# Mutating a two-helix minibinder against an EF-hand protein

The target is an EF-hand domain-containing protein from Neoheterodontei, a group of bivalves, and the sequence used may be a single domain of it. The site is mostly helix and loop, with aromatic and aliphatic side chains set among charged ones.

Target sequence: MARKVPDDVQKVFDKYTVNFVRRLNKDTALEMLAKEFKLEGARAELMFEMFDKDRNNILSAWEFYLFYASFGYEANAYLDKYEALQGGSGSADVAGAWDFLKGLKTLSGRPFEDDELETTMKSIMGEEKVLDQKRFIELISRIKLTRN

Starting binder, 73 residues: QSLEDLLLEQFAIIKDYKRQVRFEIRQYEFVGLQGGNKALVRRMIRILREFERDFLAEMREQIREIREAIRRQ

Folding the sequences together gives this model.
């Protein structure tokens, strides 16, 4: 069965739309992120950037759904986890990231298998050895937005 | 605001989503080229394509509904 934007997700987004236009400019999207999800400042900017897929400074209802399904109300907790993984060294702990990512569930409610996660980390990290925040966000969304 | 503008936005969303899926597929294909497990690479790509198929089916249904609404204007 095809997925569509759930009604409750659409209702949150529609609080901020004007004239039935299902798109939010950046300022309005940042307001929504702050009011509904407690995402402010640099965190809100980063999340907007990561989910503005066509890079037009506008957030569509579909882009918002991708954010909601992957991060949603857990967004600050996931970003706090990344900062904890950095610790005082400034480098994110790869072993700690693995354990956290293994705890995530796909849309169907299953965790990734070890080989699936290893392959996905290789696909996103490539040759990079330092887990930056953007790649951490990409890993979470890749896992959480997997259907099966 | 027009239903015609809404219709055009659905096509733009489809285009951008397809581009994102192709980028992610290439990331996995690169793992296979670097000596990774090719069966796993194919499985991960299949998962991405299944989600894309379901998304496109949903978007086609939305487009049909918008076109029907335009006809009733």
């Amino acid at each position: 069965m095809a997925r569509k934007v759930p009604d409750d997700v659409q209702k949150v987004f529609d609080k901020y739309t004007v004239n039935f236009v299902r798109r939010l400019n950046k300022d309005t999207a940042l307001e929504m992120l702050a009011k509904e999800f407690k995402l402010e400042g640099a965190r809100a900017e980063l999340m907007f950037e990561m989910f503005d897929k066509d890079r037009n400074n506008i957030l569509s209802a579909w882009e918002f759904y991708l954010f909601y399904a992957s991060f949603g109300y857990e967004a600050n907790a996931y970003l706090d986890k990344y900062e904890a993984l950095q610790g005082g060294s400034g480098s994110a702990d790869v072993a700690g990231a693995w354990d956290f990512l293994k705890g995530l569930k796909t849309l169907s409610g299953r965790p990734f298998e070890d080989d699936e996660l290893e392959t996905t980390m290789k696909s996103i990290m490539g040759e990079e050895k330092v887990l930056d925040q953007k790649r951490f966000i990409e890993l979470i969304s890749r896992i959480k937005l997997t259907r099966n | 605001q027009s239903l015609e503008d809404l219709l055009l936005e659905q096509f733009a969303i489809i285009k951008d989503y397809k581009r994102q899926v192709r980028f992610e597929i290439r990331q996995y294909e690169f793992v296979g080229l670097q000596g990774g497990n090719k069966a796993l690479v194919r499985r991960m790509i299949r998962i991405l394509r299944e989600f894309e198929r379901d998304f496109l089916a949903e978007m086609r249904e939305q487009i049909r509904e918008i076109r029907e609404a335009i006809r009733r204007q």

All structures and binding outcomes here are computed, with no affinity measurements behind them. Each mutant is built on, and compared with, the best design so far, called the template.

## 1. Met44Gln

Met44, in the binder's second helix, rests against target Phe112 and Glu116. Binding is evaluated for Met44Gln, which is predicted to hurt it.

The mutant cannot be placed reliably on the target. A polar amide may be a poorer neighbour for Phe112 than methionine in this pose. The template stands.

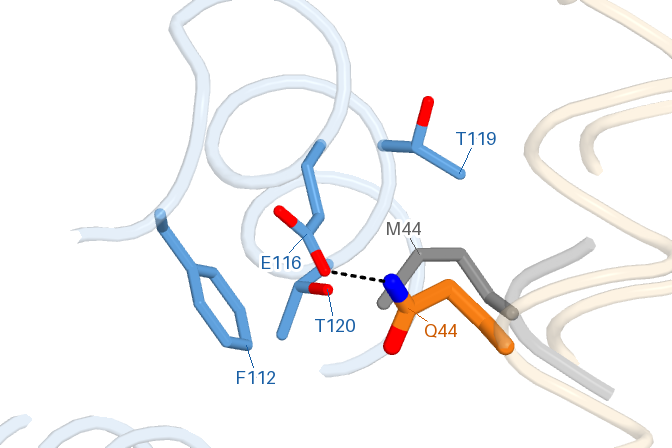
Met44Gln near target Phe112, Glu116, Thr119 and Thr120, with the old side chain gray, the new one orange and target residues blue. Throughout, dashed lines are the polar contacts of just the one model drawn; the text follows the consensus of the predictions, so the two can differ.

## 2. Arg43Trp

Binder Arg43, also in the second helix, forms salt bridges with target Glu113, Asp115 and Glu116. The predicted binding call for Arg43Trp is a loss.

No dependable pose emerges, and the mutation is dropped. A bulky, rigid indole probably fits this acidic patch less well than a flexible chain.

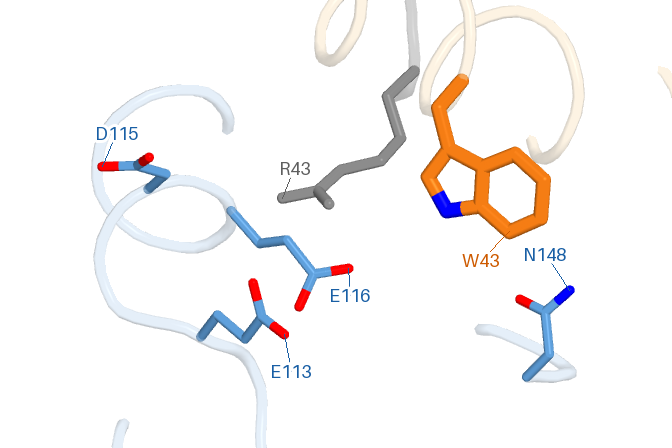
Arg43Trp with target Glu113, Asp115, Glu116 and Asn148.

## 3. Gln10Tyr and Met44Gln

Binder Gln10, in the first helix, has no steady target contact, while Met44 lies against Phe112 and Glu116. The computed verdict on Gln10Tyr with Met44Gln is a gain.

The pose shifts. Tyr10 leans on target Arg23, binder Leu6 reaches Val21, and Gln44 only grazes Phe112, Thr120 and Thr146. Since Met44Gln alone is unfavourable, Tyr10 appears to make the difference, perhaps because an aromatic ring is a good partner for arginine. Both mutations enter the template.

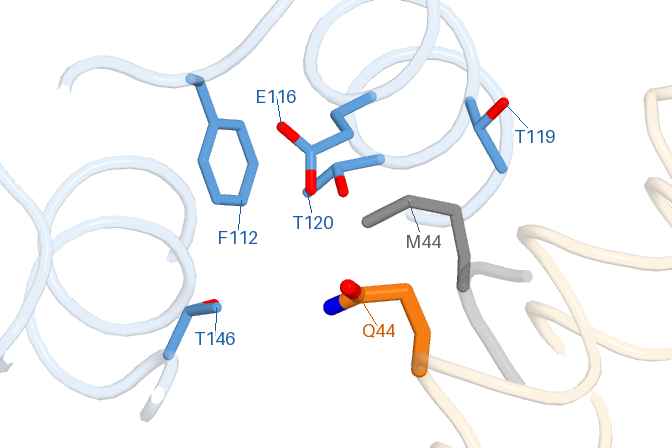
Met44Gln with target Phe112, Glu116, Thr120 and Thr146.

## 4. Val31Ala and Glu65Leu

Binder Val31 contacts target Lys122 and Ser123, and Glu65, late in the second helix, contacts Phe20. With Val31Ala and Glu65Leu, predicted affinity falls sharply relative to the template.

The complex is too uncertain to read. Alanine offers less surface for packing than valine, but either mutation could be responsible. Neither is kept.

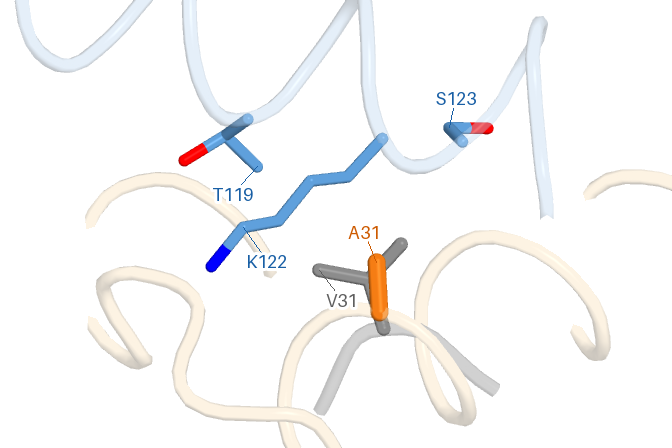
Val31Ala with target Thr119, Lys122 and Ser123.

## 5. Glu9His, Tyr28Phe and Phe55Tyr

Binder Glu9 forms a salt bridge with target Arg23, Tyr28 hydrogen-bonds to Thr120 and Arg142, and Phe55 sits against Trp62. Together, Glu9His, Tyr28Phe and Phe55Tyr hurt modelled binding badly.

The mutant finds no settled position and is discarded. It gives up a negative charge, removes one hydroxyl and adds another beside a tryptophan, and these effects cannot be separated.

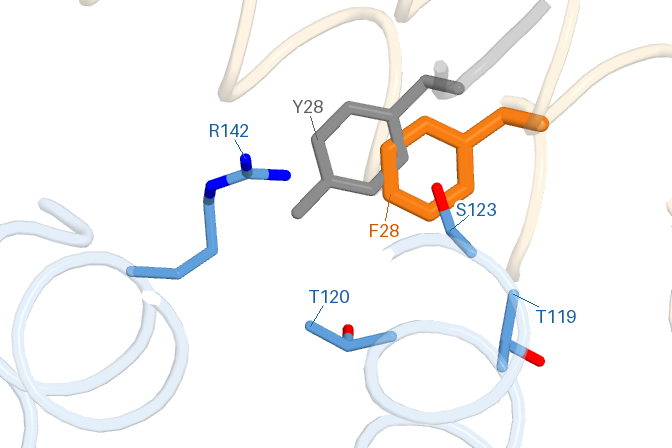
Tyr28Phe with target Thr119, Thr120, Ser123 and Arg142.

## 6. Asp16Glu, Asp54Leu and Gln62Asn

Binder Asp16 touches the target's Asp54. The binder's own Asp54 contacts Ala2 and Trp62 and holds Arg3 by a salt bridge and a backbone hydrogen bond. Binder Gln62 bonds to the backbone of Phe20 and Arg22. The predicted call for Asp16Glu, Asp54Leu and Gln62Asn is a large loss.

No trustworthy pose results. Leucine cannot make aspartate's polar bonds, and the shorter asparagine may fall short of the target backbone, though neither explanation is tested alone. The template is unchanged.

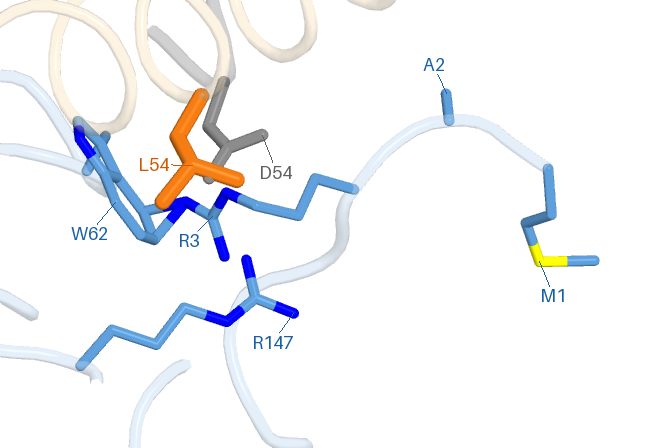
Binder Asp54Leu with target Ala2, Arg3, Trp62 and Arg147.

## 7. Asp16Glu and Phe51Arg

Binder Asp16 lies against target Asp54, and Phe51, midway along the second helix, nestles among Arg3, Trp62, Leu66 and Leu145. For Asp16Glu with Phe51Arg, the computed verdict is a heavy loss.

The binding mode becomes unclear, and the pair is rejected. Arginine would bring a charge into a largely hydrophobic pocket already bordered by Arg3, but Glu16 may share the blame.

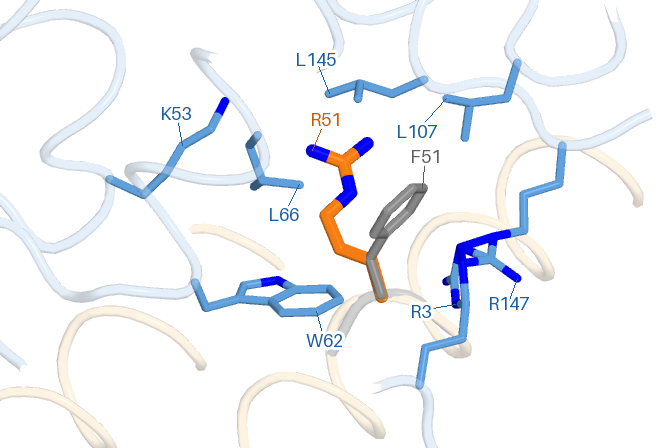
Phe51Arg, laid onto the template's pose, with target Arg3, Trp62, Leu66 and Leu145.

## 8. Leu6Gly, Asp54Pro and Glu58Ile

Binder Leu6 contacts target Val21, Asp54 bonds to Arg3, and Glu58 brushes Arg22 and Ala61. Following Leu6Gly, Asp54Pro and Glu58Ile, expected affinity drops steeply.

The model cannot dock this mutant with any certainty. Glycine and proline both tend to destabilise helices, so the binder's fold may suffer along with its contacts. Nothing carries forward.

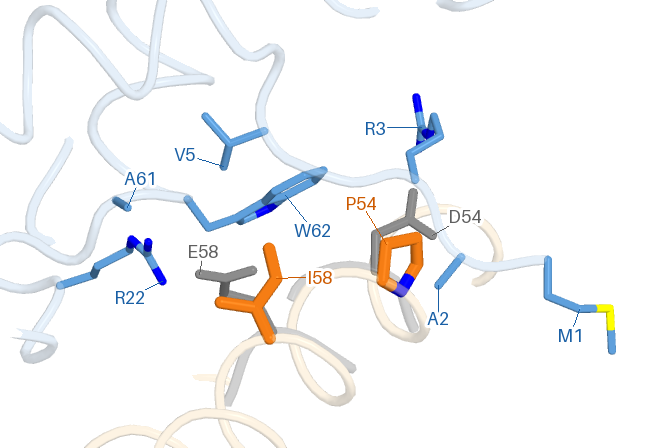
Binder Asp54Pro and Glu58Ile, laid onto the template's pose, with target Arg3, Arg22, Ala61 and Trp62.

## 9. Asp16His

Binder Asp16, in the first helix, sits against another acid, target Asp54. Evaluated alone, Asp16His is predicted to hurt binding severely.

His16 still touches target Asp54. Elsewhere, binder Glu24 loses a salt bridge to Lys53 and Gln62 its bond to the Phe20 backbone, while Glu9 and Ile13 gain some packing. These changes do not readily explain so large a loss. Asp16 stays.

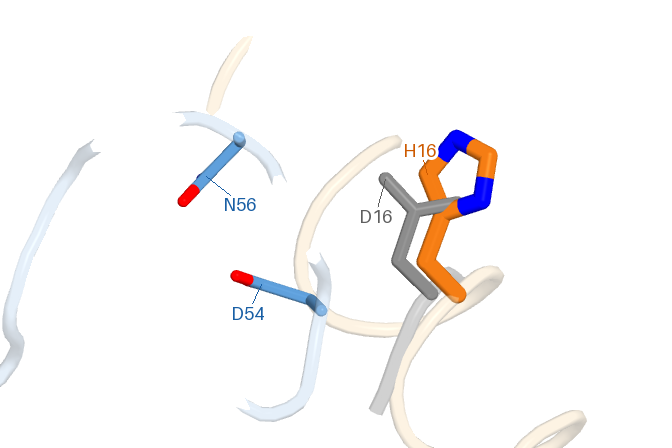
Asp16His with target Asp54 and Asn56.

## 10. Gln27Met and Phe51Leu

Binder Gln27 touches target Ser123 and hydrogen-bonds to Arg142, while Phe51 occupies the pocket by Trp62, Leu66 and Leu145. The modelled call for Gln27Met with Phe51Leu is a major loss.

There is no reliable pose to inspect. Methionine lacks glutamine's hydrogen-bonding amide, and leucine may underfill the pocket; either could matter. Both are set aside.

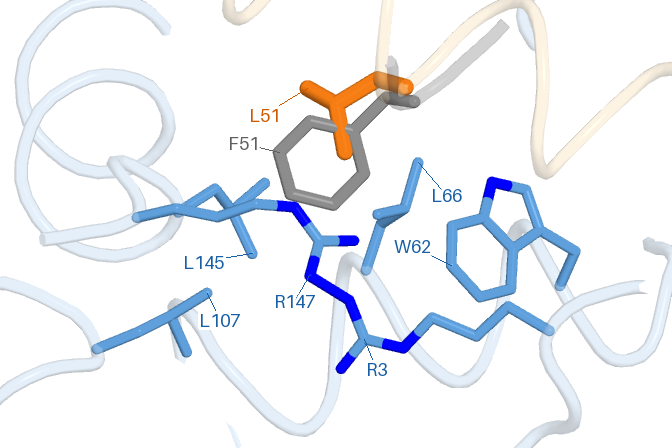
Phe51Leu with target Trp62, Leu66, Leu107 and Leu145.

## 11. Phe51Tyr

Binder Phe51 contacts target Arg3, Trp62, Leu66 and Leu145. The computed verdict on Phe51Tyr alone is a large gain.

Tyr51 keeps the packing with Trp62, Leu66 and Leu145, exchanges Arg3 for Arg147, and hydrogen-bonds to Arg147 and the backbone of Leu145. The pocket seems to suit an aromatic ring whose hydroxyl can reach polar partners at the rim, which also fits the results with arginine and leucine. This mutant becomes the template.

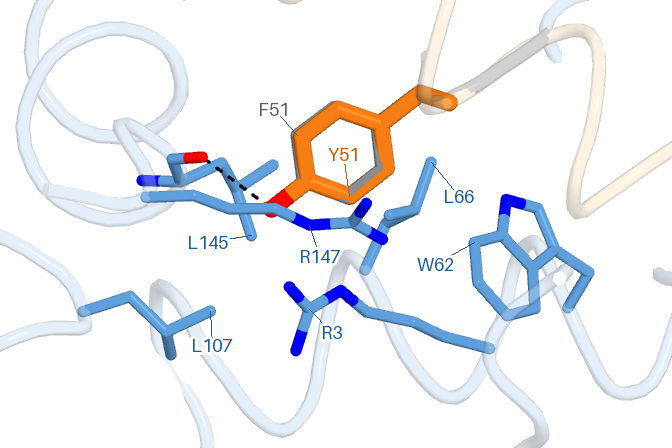
Phe51Tyr with target Trp62, Leu66, Leu145 and Arg147.

## 12. Ile13Glu, Glu58Phe and Ile66Leu

Binder Ile13 skims target Asp54, Asn56 and Ile58. Glu58 lightly touches Val5, Arg22, Ala61 and Trp62, and Ile66 rests on Phe20. With Ile13Glu, Glu58Phe and Ile66Leu, predicted affinity increases.

Glu13 forms a salt bridge with Arg23, although it also sits near the target's acidic Asp54 and Glu63. Phe58 settles against Val5, Ala61 and Trp62, Leu66 stays on Phe20, and binder Tyr17 gains a hydrogen bond to Trp62. Charge pairing and fuller hydrophobic packing are both plausible causes, but no mutation can be credited individually. All three join the template.

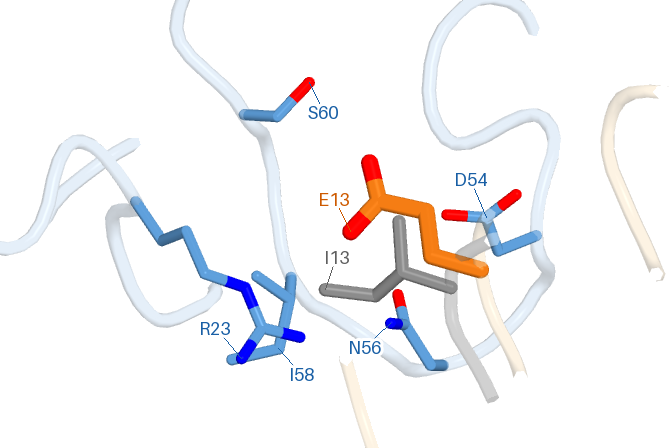
Ile13Glu with target Arg23, Asp54, Asn56 and Ile58.

## 13. Arg43Met

In this template, binder Arg43 pairs with target Glu116, hydrogen-bonds to Asn148 and lies near the like-charged Arg110. Arg43Met neither helps nor hurts predicted binding.

Met43 lies along Glu116 and Asn148. Relief from Arg110 may offset the lost polar bonds. Unlike tryptophan in the starting design, a flexible neutral chain is tolerated here, but the template keeps arginine.

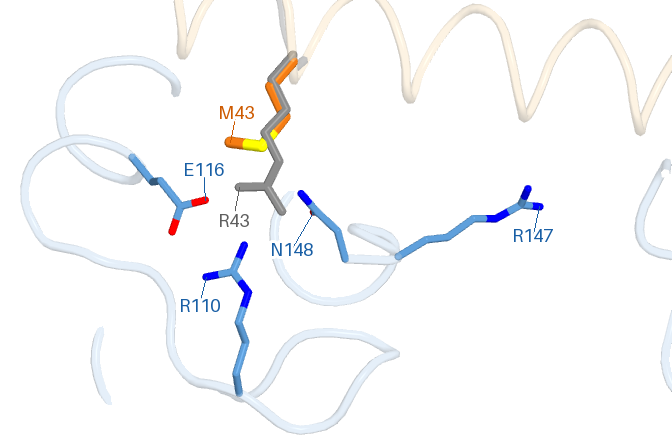
Arg43Met with target Arg110, Glu116 and Asn148.

## 14. Arg43Met, Glu50Ala and Ala57Leu

Binder Arg43 bonds to target Glu116 and Asn148, while Glu50 only grazes Arg147 and Ala57 only grazes Ala2. The predicted call for Arg43Met, Glu50Ala and Ala57Leu is essentially no change.

All three new side chains make only glancing contact, suggesting that these positions are peripheral. None is adopted.

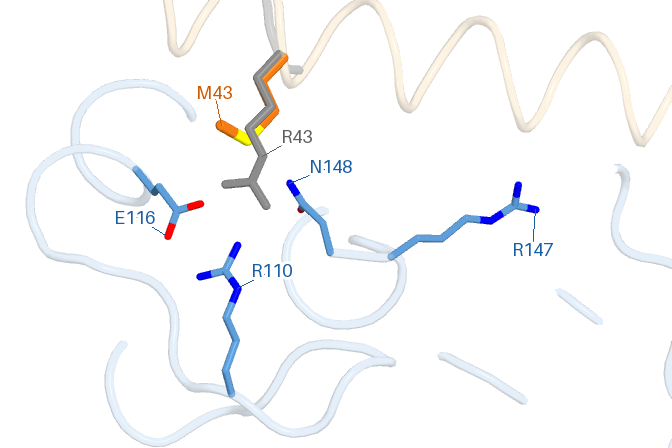
Arg43Met in the triple mutant, with target Arg110, Glu116, Arg147 and Asn148.

## 15. Leu6Val, Ile47Leu and Gln62Arg

Binder Leu6 contacts target Val21 and Arg23, Ile47 brushes Leu145, Thr146 and Arg147, and Gln62 lies against Arg22. For Leu6Val, Ile47Leu and Gln62Arg, the computed verdict is neutral.

Leu47 sits more firmly on Thr146 and Arg147, but Val6 reaches only Val21, and Arg62 places a positive charge beside Arg22. Binder Glu13 trades its Arg23 salt bridge for a hydrogen bond to Ser60 and escapes the nearby acids. Gains and losses may cancel, and the template stands.

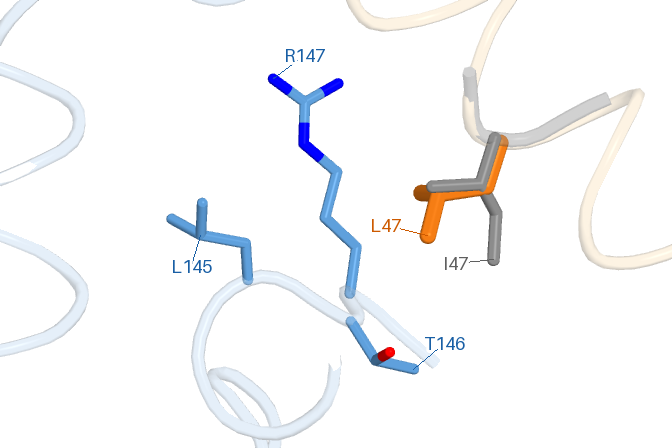
Ile47Leu with target Leu145, Thr146 and Arg147.

## 16. Glu9Arg and Glu13Leu

Binder Glu9 and Glu13, a helical turn apart, both form salt bridges with target Arg23. After Glu9Arg and Glu13Leu, modelled affinity decreases greatly.

The mutant has no well-defined pose and is not kept. Arg23 loses its acidic partners and would face another arginine, a likely reason for the pair's result.

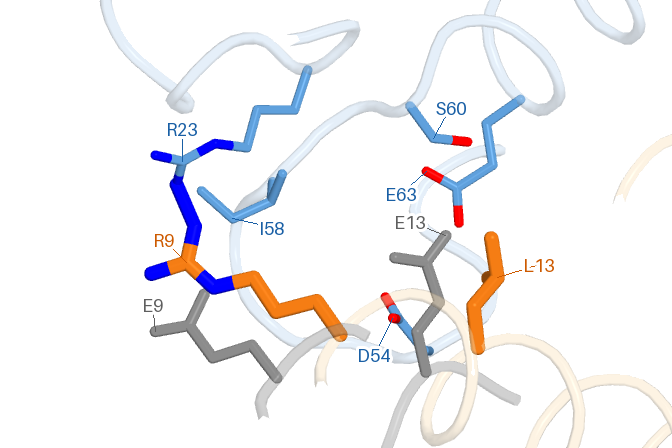
Glu9Arg and Glu13Leu with target Arg23, Asp54 and Glu63.

## 17. Tyr28Ser

Binder Tyr28 covers target Thr119, Thr120 and Ser123 and hydrogen-bonds to Thr120 and Arg142. Tyr28Ser leaves predicted binding about the same.

Ser28 makes only faint contact with Ser123 and Arg142. Binder Leu40 now reaches Thr119, and Arg43 bonds to the backbone of Arg147 and Asn148, which may compensate. The tyrosine's bonds therefore look dispensable, making Tyr28Phe a less likely culprit in mutant 5. The template retains Tyr28.

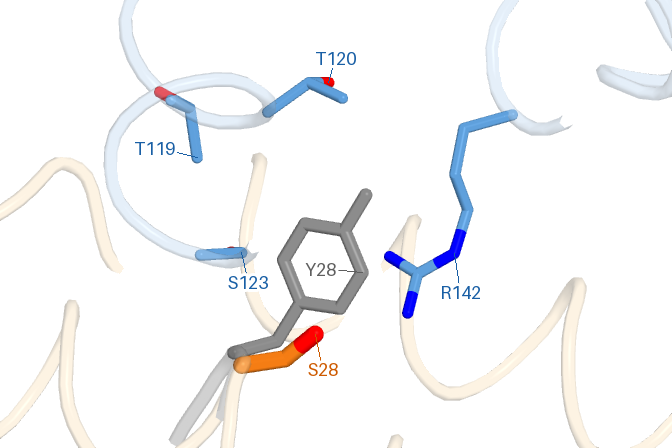
Tyr28Ser with target Thr119, Thr120, Ser123 and Arg142.

## 18. Leu40Tyr, Glu50Arg and Asp54Gln

Binder Leu40 contacts target Asp115 and Glu116, and Glu50 skims Arg147. Binder Asp54 bonds to the Arg3 backbone and now forms its salt bridge with Arg147. The predicted call for Leu40Tyr, Glu50Arg and Asp54Gln is a large loss.

No credible pose is found, and the mutant is dropped. Removing two acids and adding an arginine near Arg147 probably makes the local charge unfavourable, although the bulk of Tyr40 could also contribute.

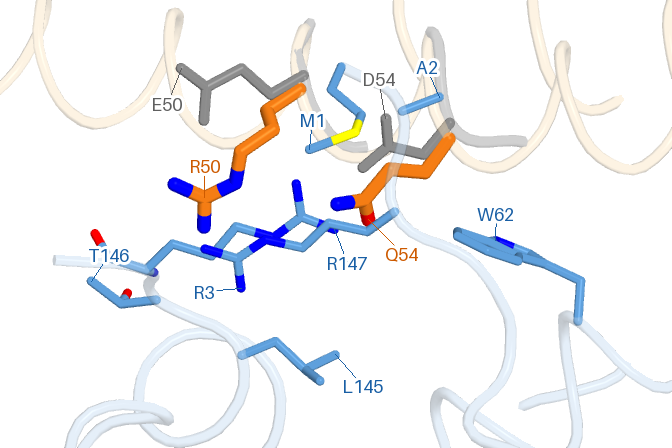
Binder Asp54Gln and Glu50Arg, laid onto the template's pose, with target Arg3, Trp62 and Arg147.

## The resulting design

The best design is mutant 12, which carries Gln10Tyr, Ile13Glu, Met44Gln, Phe51Tyr, Glu58Phe and Ile66Leu. It is predicted to bind far better than the starting binder, with a confidently modelled interface.

Final sequence: QSLEDLLLEYFAEIKDYKRQVRFEIRQYEFVGLQGGNKALVRRQIRILREYERDFLAFMREQIRELREAIRRQ

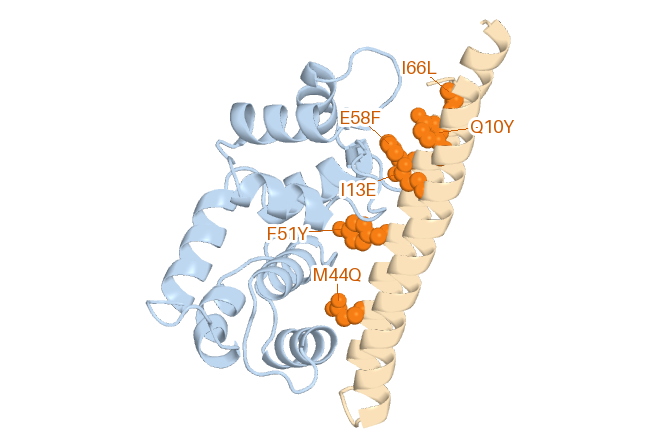
The whole final complex, with the target pale blue, the binder pale orange and the side chains that differ from the start as orange spheres.

## What the predictions favor

The clearest preference is for tyrosine at binder position 51, with its ring against target Leu66 and Leu145 and its hydroxyl available to the Leu145 backbone. Nearby, binder Tyr17, Phe55 and Phe58 gather around target Trp62, while Leu66 on the binder's second helix covers target Phe20. These surfaces appear to suit aromatic and other hydrophobic side chains.

The target's arginines appear to favor acidic or aromatic partners: binder Glu9, Tyr10 and Glu13 at Arg23, and binder Asp54 between Arg3 and Arg147. Every mutant replacing Glu9 or Asp54 is predicted to bind far worse, though always with other mutations present. Binder Asp16 is also worth keeping despite its acidic neighbour, since histidine alone brings a large predicted loss.

There is more freedom at binder positions 28 and 43, which accept serine and methionine, and apparently at 47, 50 and 57. The predictions argue against tryptophan at 43 and against Gln44 without Tyr10. Less directly, they discourage arginine or leucine at 51, positive charge facing Arg23 or Arg147, and glycine or proline within the helices.